# Fitting a nanobody to a nematode cystatin

How does a binder grip a surface that is part oil and part salt? This site on a cystatin domain-containing protein from Strongylidae spans a helix, a strand and the loop between them, mixing hydrophobic side chains with amides and charges. Burying hydrophobic groups generally pays, but polar groups need new partners to replace the water they lose.

The target sequence: MVFLHFLVVLFAAAQGASGSDSIEATVISNQAYDPSMNDNHLQVFKNLLNDYIKTKKMSFKKNQVQEKVINVGGKFSLFYTLTNFDCNGFIDFAREGKSNARFVKTIKVKCGGKPETTIN

The starting nanobody (VHH): QVQLQESGGGLVQAGGSLRVSCAASGRTIKRIASAWFRQAPGKEREFLAAMFRKGFTFYGDSVRGRFTISRDYAKNSVDLQLDGLRPEDTAVYYCAAAEGGGAALFDIFYDYWGQGTQVTVSS

The predicted pose of the binder on its target:
Amino acid sequence: MVFLHFLVVLFAAAQGASGSDSIEATVISNQAYDPSMNDNHLQVFKNLLNDYIKTKKMSFKKNQVQEKVINVGGKFSLFYTLTNFDCNGFIDFAREGKSNARFVKTIKVKCGGKPETTIN
Amino acid sequence: QVQLQESGGGLVQAGGSLRVSCAASGRTIKRIASAWFRQAPGKEREFLAAMFRKGFTFYGDSVRGRFTISRDYAKNSVDLQLDGLRPEDTAVYYCAAAEGGGAALFDIFYDYWGQGTQVTVSS
């Protein structure tokens, strides 16, 4: 009985520490992860992303984006934390963007509380 | 963490030139994405120029050919040379920086911002 009460308190404290509406997205490219080339890969992708955002005529207000280069299975990849974005809207944006971008192999999207979406 | 301080703003006559400077502390400018934006009263923030590593520069369409972004490694600063100034260039000019990312055209990608420096172009 004491052991069960102790576990419930621990779970409540852990759950009380979360409170993010962030979306996490992993963009896996077709390029090898290579410290000597990663800056070039990043800027190639940023050019594509900048142009794509412009074509969508998007307007941002209280949105925030954090971007980080990571290694996923030997592939040059980007990890995004998106603040104040709509989950379904972002997934639609990513699906359309992926369909026209040979640079991108896979996009994985995790919205809080939802199963991860994989876009191939 | 990165701290940014703009300087070099002021009053200049149309057709004149001005250099605005953004001193960075906490990080070397070699390792961050840096950008200049501006905002006139009642308007949205406008992208002007961005720089990431040597050889990666971007310019907004309205300022292409008139403004030049550069780095001064000795001062750890990102500078914007403003040439051919017009009254419509009157605005507060903001420096921005992001760690870990590449050059972006949109303000949502930048984590650190300066206070701004006023540029006023008289006719």

All structures here are computer models, and all effects on binding are predicted from them, not measured. Numbering runs sequentially along each chain, not by an antibody scheme. Each variant is built on the best design so far, the working design, and compared with it.

## CDR2 and the start of the helix

Is F56K predicted to improve on the starting design? No, it is a step backward. In the binder's CDR2 loop, Phe56 rests against target Asn40 and Gln43, while lysine reaches only Gln43. Binder Lys54 replaces Arg53 in packing against target Asp39, and binder Phe58 and Ala103 lose their hold on Gln43. That loosening may explain the decline.

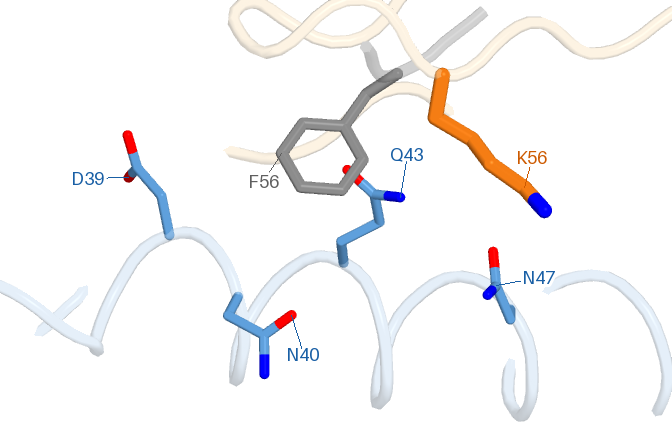
F56K, with the old side chain gray, the new one orange, and target Asp39, Asn40, Gln43 and Asn47 blue. Throughout, dashed lines are the polar contacts of just the one model drawn; the discussion ignores those that don't recur across predictions.

Is the computed effect of S34T+F56K+G100S on affinity enhancing, neutral or detrimental? Enhancing, and this becomes the working design. In CDR3, Gly100 only grazes the target, whereas serine packs against target Glu67 and hydrogen-bonds to it, although binder Gly102 loses its backbone bond there. Binder Thr34 makes no lasting contact, and Lys56 just brushes target Gln43. A hydroxyl suits a carboxylate, so Ser100 is a plausible contributor, but no variant isolates it.

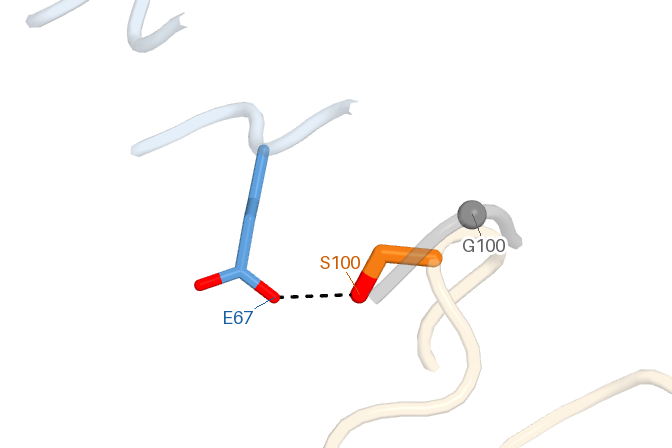
G100S beside target Glu67.

## CDR3 along the helix

Is L105N expected to make a stronger or weaker binder? Much weaker. Binder Leu105 lies against target Asn50 and hydrogen-bonds to it through the backbone. With asparagine, the model cannot place the nanobody reliably. Pairing amides sounds attractive, but leucine's larger, nonpolar surface may be what seats this loop.

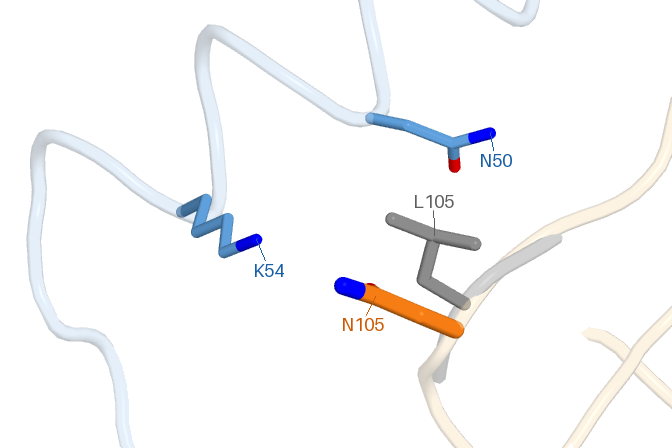
L105N laid onto the earlier design's pose, near target Asn50 and Lys54.

What happens to predicted binding with F52Y+L105R+F106L? It gets far weaker, and no dependable arrangement emerges. In the working design, Phe52 contacts target Asp39, Leu42 and Gln43, Leu105 meets target Asn50, and Phe106 covers target Asn50, Ile53, Lys54 and Phe60. The added hydroxyl, the new charge or the lost ring could each disturb that fit.

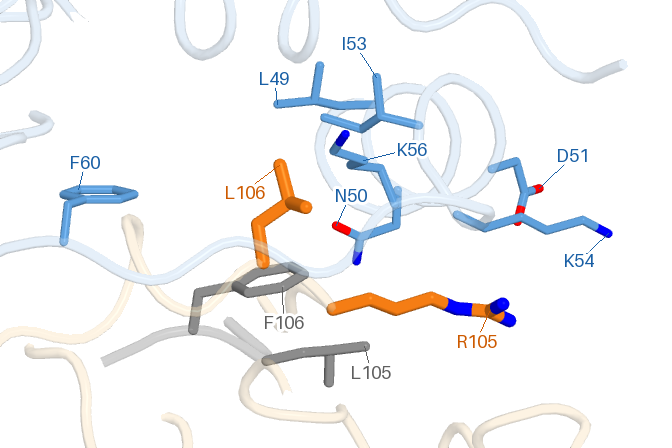
F106L and L105R, with target residues including Asn50, Ile53, Lys54 and Phe60.

How does F52I+K56R+G102V+F109H fare in the prediction? Far worse, with no settled binding mode. Binder Phe109 normally sits on target Leu49, Ile53 and Val65, an oily patch that probably suits histidine poorly. But the binder also loses its Phe52 ring and changes the lightly engaged Lys56 and Gly102, so the cause remains open.

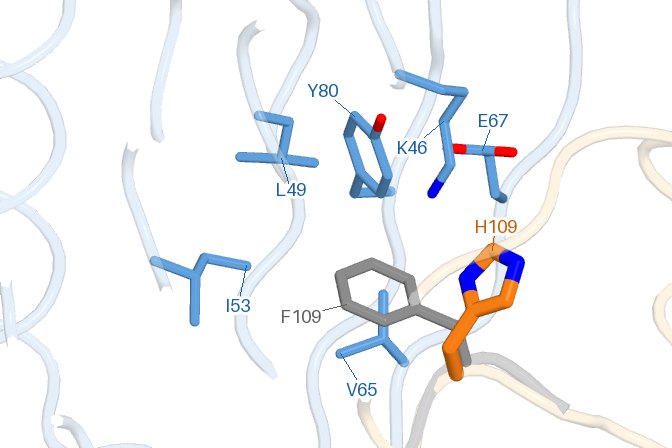
F109H on the earlier pose, with target residues including Leu49, Ile53 and Val65.

Is A104S a predicted improvement on the working design? Yes, and it is carried forward. Binder Ala104 skims target Lys46 and Asn50, while serine forms a hydrogen bond to Asn50. A small hydroxyl meeting an amide could explain the gain, though other contacts move too: binder Phe52 trades target Asp39 for Lys46, and binder Phe58 stops packing against target Gln43.

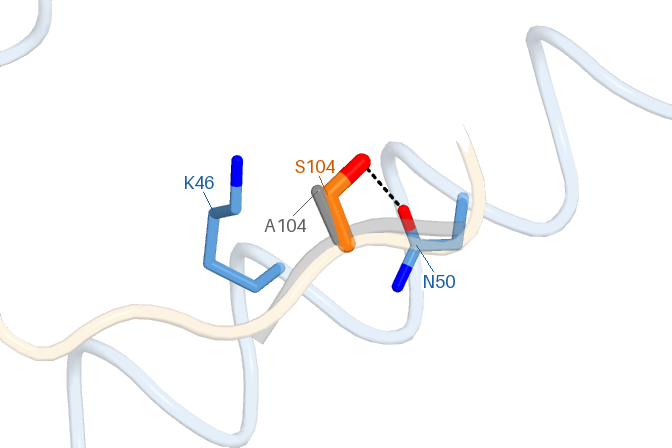
A104S beside target Lys46 and Asn50.

## Between helix and strand

How would we classify the modelled effect of S104Y+F106Y+I108Q+F109M? Strongly detrimental, leaving the nanobody's placement uncertain. Binder Ile108 ordinarily nestles against target Phe60, Asn63 and Val65, with backbone hydrogen bonds to Gln64 and Val65. Glutamine makes that position polar, while the other swaps replace the serine bonded to target Asn50 and alter both rings on target Ile53. Any of these might be costly.

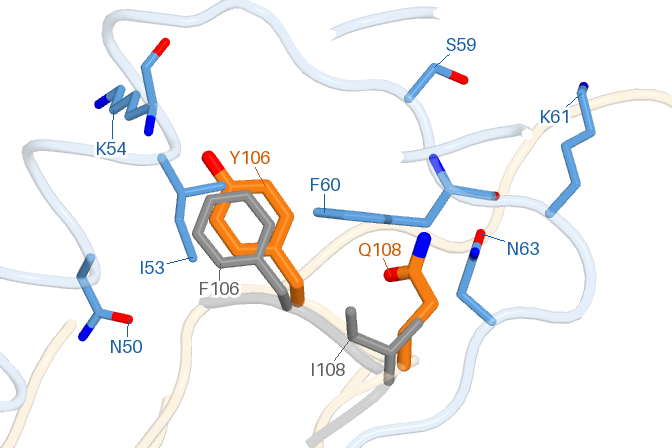
F106Y and I108Q on the earlier pose, with target residues including Ile53, Phe60 and Asn63.

Would I108V+F109L+Y110K+D111E give stronger or weaker predicted binding? Far weaker, with no convincing complex. Binder positions 108 and 109 stay hydrophobic but shrink, perhaps leaving gaps around target Val65. However, binder Tyr110, whose backbone bonds to target Gln64, also changes, as does Asp111 at the fringe of target Gln66.

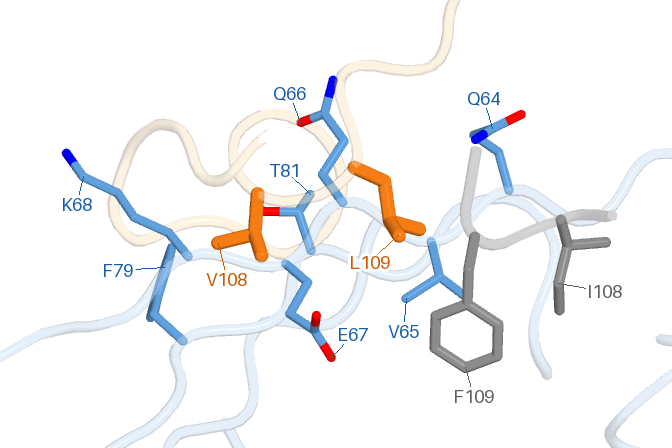
F109L and I108V on the earlier pose, with target residues including Gln64, Val65 and Gln66.

What becomes of computed binding with S100A+S104D+F106L? It falls sharply, and the model finds no clear fit. The binder gives up the hydroxyls that bond to target Glu67 and Asn50, along with the ring against target Ile53 and Phe60. The polar and hydrophobic losses cannot be separated here.

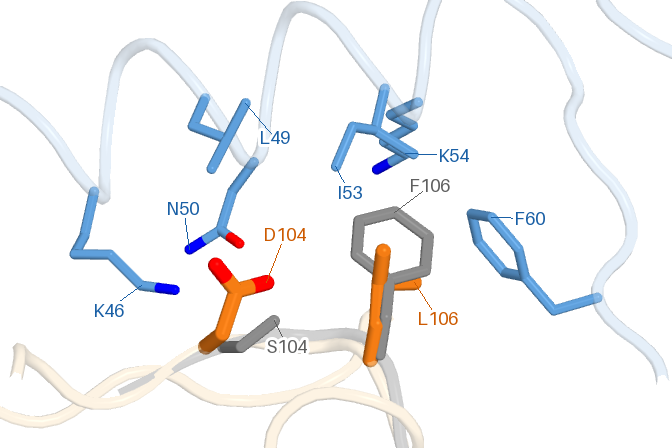
F106L and S104D on the earlier pose, with target residues including Lys46, Asn50, Ile53 and Phe60.

How is R53L+S100R+F106D+D111F expected to fare? Much worse, without a trustworthy bound structure. Arginine at binder position 100 might seem a match for target Glu67, but it is far bulkier than serine. The variant also removes binder Arg53, which forms a salt bridge with target Asp39, and puts a charge into Phe106's largely hydrophobic seat. Binder Asp111 has little contact to lose.

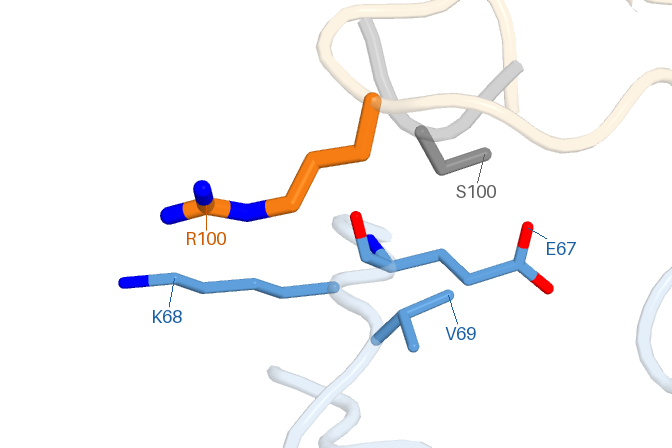
S100R on the earlier pose, near target Glu67, Lys68 and Val69.

Does R53N+G102N+F109R improve on the working design in the model? No, it is a large step backward, and the binding geometry is unresolved. Asparagine cannot reproduce Arg53's salt bridge to target Asp39, and arginine brings charge to the position facing target Leu49, Ile53 and Val65. Replacing binder Gly102 may also restrict how CDR3 bends.

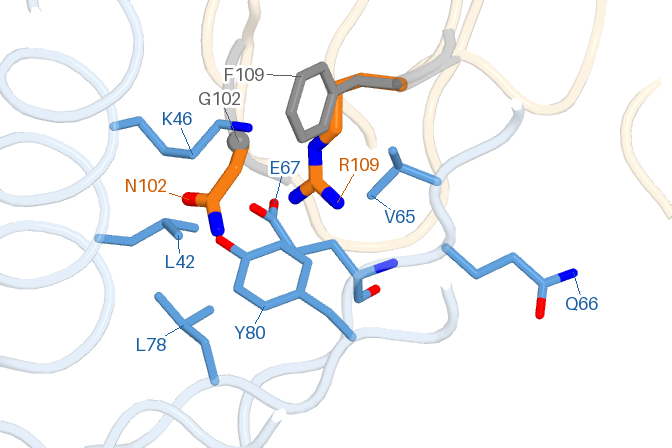
F109R and G102N on the earlier pose, with target residues including Leu42, Lys46, Val65 and Glu67.

Is K56A+G101R+L105M predicted to be enhancing, neutral or detrimental? Severely detrimental, with no reliable docking. Before the swaps, binder Lys56 leans on target Gln43, Gly101 grazes target Leu42, and Leu105 rests on target Asn50. Methionine is a mild substitute for leucine, whereas arginine in place of glycine could crowd the loop, but their effects are entangled.

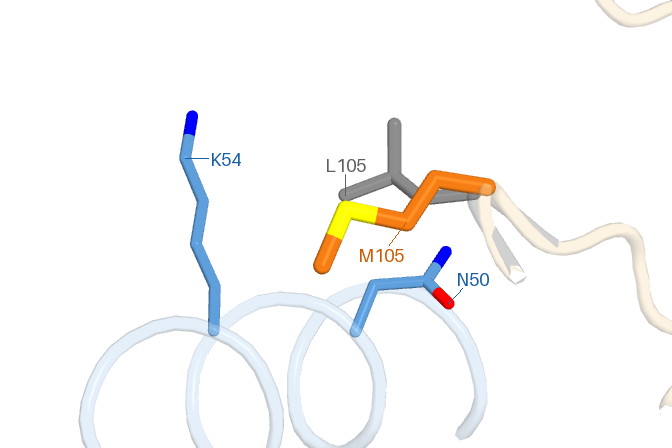
L105M on the earlier pose, near target Asn50 and Lys54.

## CDR1 and the rim

Would R31D make a stronger or weaker binder? Neither, as predicted binding is comparable to before. This CDR1 position has no persistent target contact with either side chain, which probably explains why reversing its charge matters so little. The working design keeps Arg31.

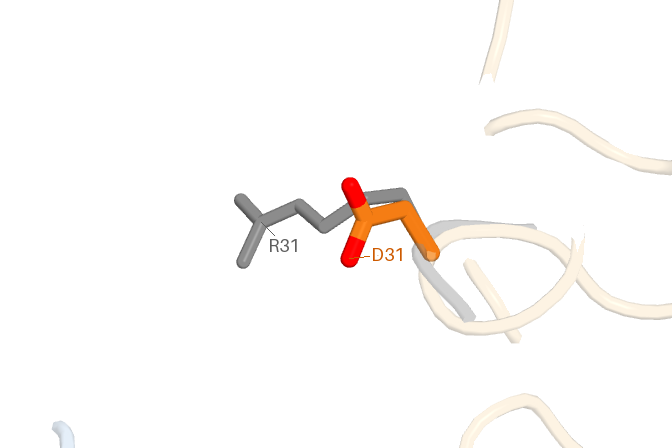
R31D, with no target residue close enough to be drawn.

What happens to modelled binding with K30S+I32Y+F58L+S104A? It improves, and all four swaps are kept. The contacts do not explain why. Binder positions 30 and 32 have no steady hold on the target before or after, and Leu58, like the phenylalanine it replaces, makes only glancing contact. Returning to Ala104 even gives up serine's hydrogen bond to target Asn50, and binder Phe106 stops packing there.

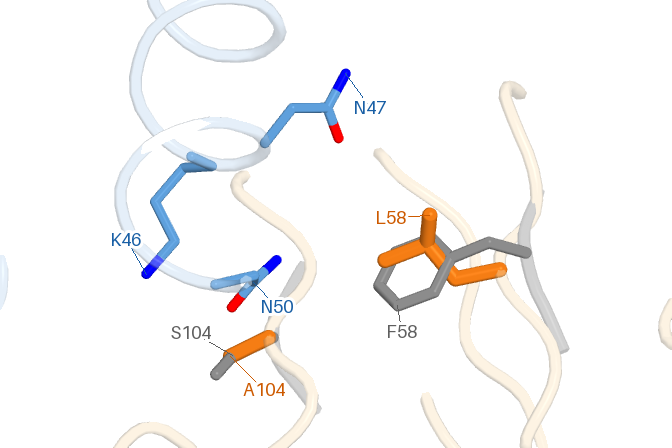
S104A and F58L near target Lys46, Asn47 and Asn50.

## The helix end and the adjoining loop

How does R53E+S100I+L105I compare with the working design? It is predicted to fare far worse, with no well-defined complex. Glutamate would set a negative charge opposite target Asp39, and isoleucine at binder position 100 has no hydroxyl for target Glu67. The different branching at binder position 105 might also upset packing against target Asn50.

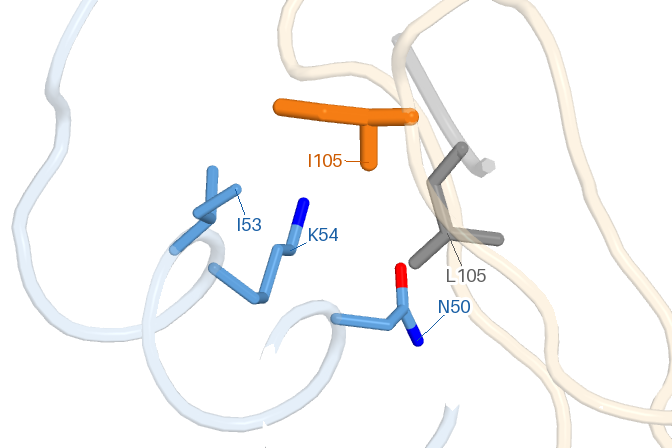
L105I near target Asn50, Ile53 and Lys54.

Is I108G expected to be an improvement? No, it is a major setback, and the nanobody no longer settles into a clear position. Glycine removes the side chain that fits against target Phe60, Asn63 and Val65. It could still form the backbone-to-backbone hydrogen bond with Val65 in principle, but its flexibility probably makes that pairing harder to hold.

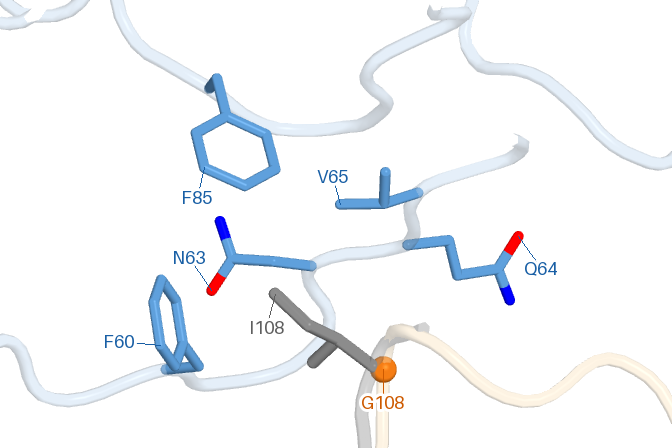
I108G on the earlier pose, near target Phe60, Asn63, Gln64, Val65 and Phe85.

Does F106W enhance predicted affinity, leave it alone or harm it? It harms it, so Phe106 stays. Tryptophan retains target Ile53 and Phe60 but exchanges target Lys54 for Lys56 and Met58. Binder Glu44 gains a hydrogen bond to target Ser59, yet binder Asp61 loses its salt bridge to target Lys54, and binder Phe109 comes off Ile53. The larger ring seems to reach farther at the expense of existing contacts.

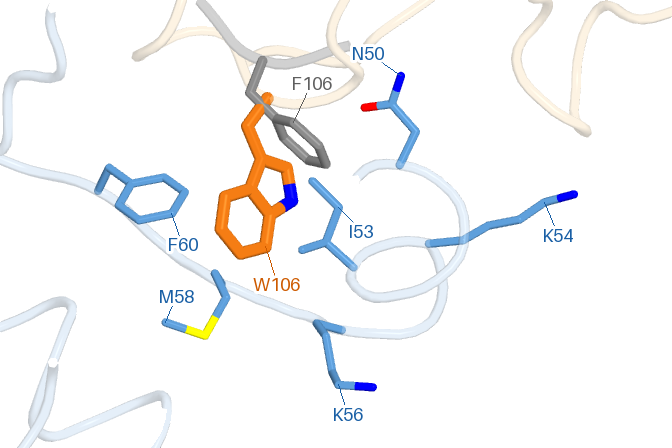
F106W among target Asn50, Ile53, Lys54, Lys56, Met58 and Phe60.

## The whole interface

The best design carries K30S+I32Y+S34T+F56K+F58L+G100S. It is predicted to bind far better than the starting nanobody, with a confidently modelled interface.

Its sequence: QVQLQESGGGLVQAGGSLRVSCAASGRTISRYATAWFRQAPGKEREFLAAMFRKGKTLYGDSVRGRFTISRDYAKNSVDLQLDGLRPEDTAVYYCAAAESGGAALFDIFYDYWGQGTQVTVSS

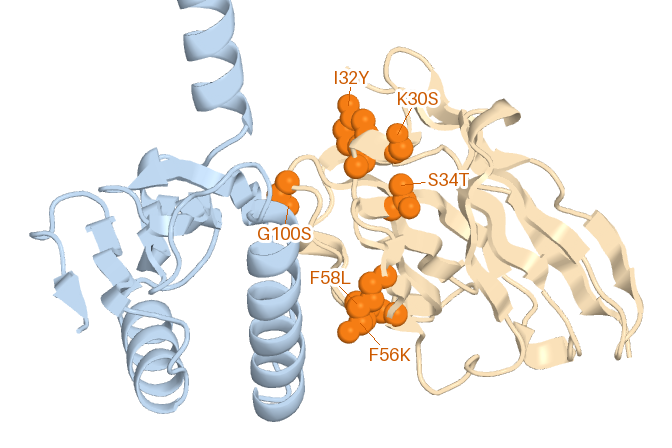
The final complex, with the target pale blue, the binder pale orange and side chains that differ from the start as orange spheres.

The predictions favor a hydrophobic CDR3 core: Leu105 against target Asn50, Phe106 on target Ile53, Lys54 and Phe60, Ile108 on target Phe60, Asn63 and Val65, and Phe109 on target Leu49, Ile53 and Val65. Single swaps support the first three choices, while the case for Phe109 rests on its contacts and on combined swaps.

Around that core, the favored design offers a small hydroxyl, Ser100, to target Glu67 and an aromatic ring, Phe52, to target Gln43 and Lys46. It also matches charges, with Arg53 facing target Asp39 and Asp61 facing target Lys54. Binder position 104 is small in every working design, either alanine or serine, and position 31 tolerates either charge.

The predictions argue against a short polar side chain at binder position 105, glycine at 108 or a larger ring at 106 and, less directly, against adding charge to the core. They favor preserving that core's shape while varying the residues around it.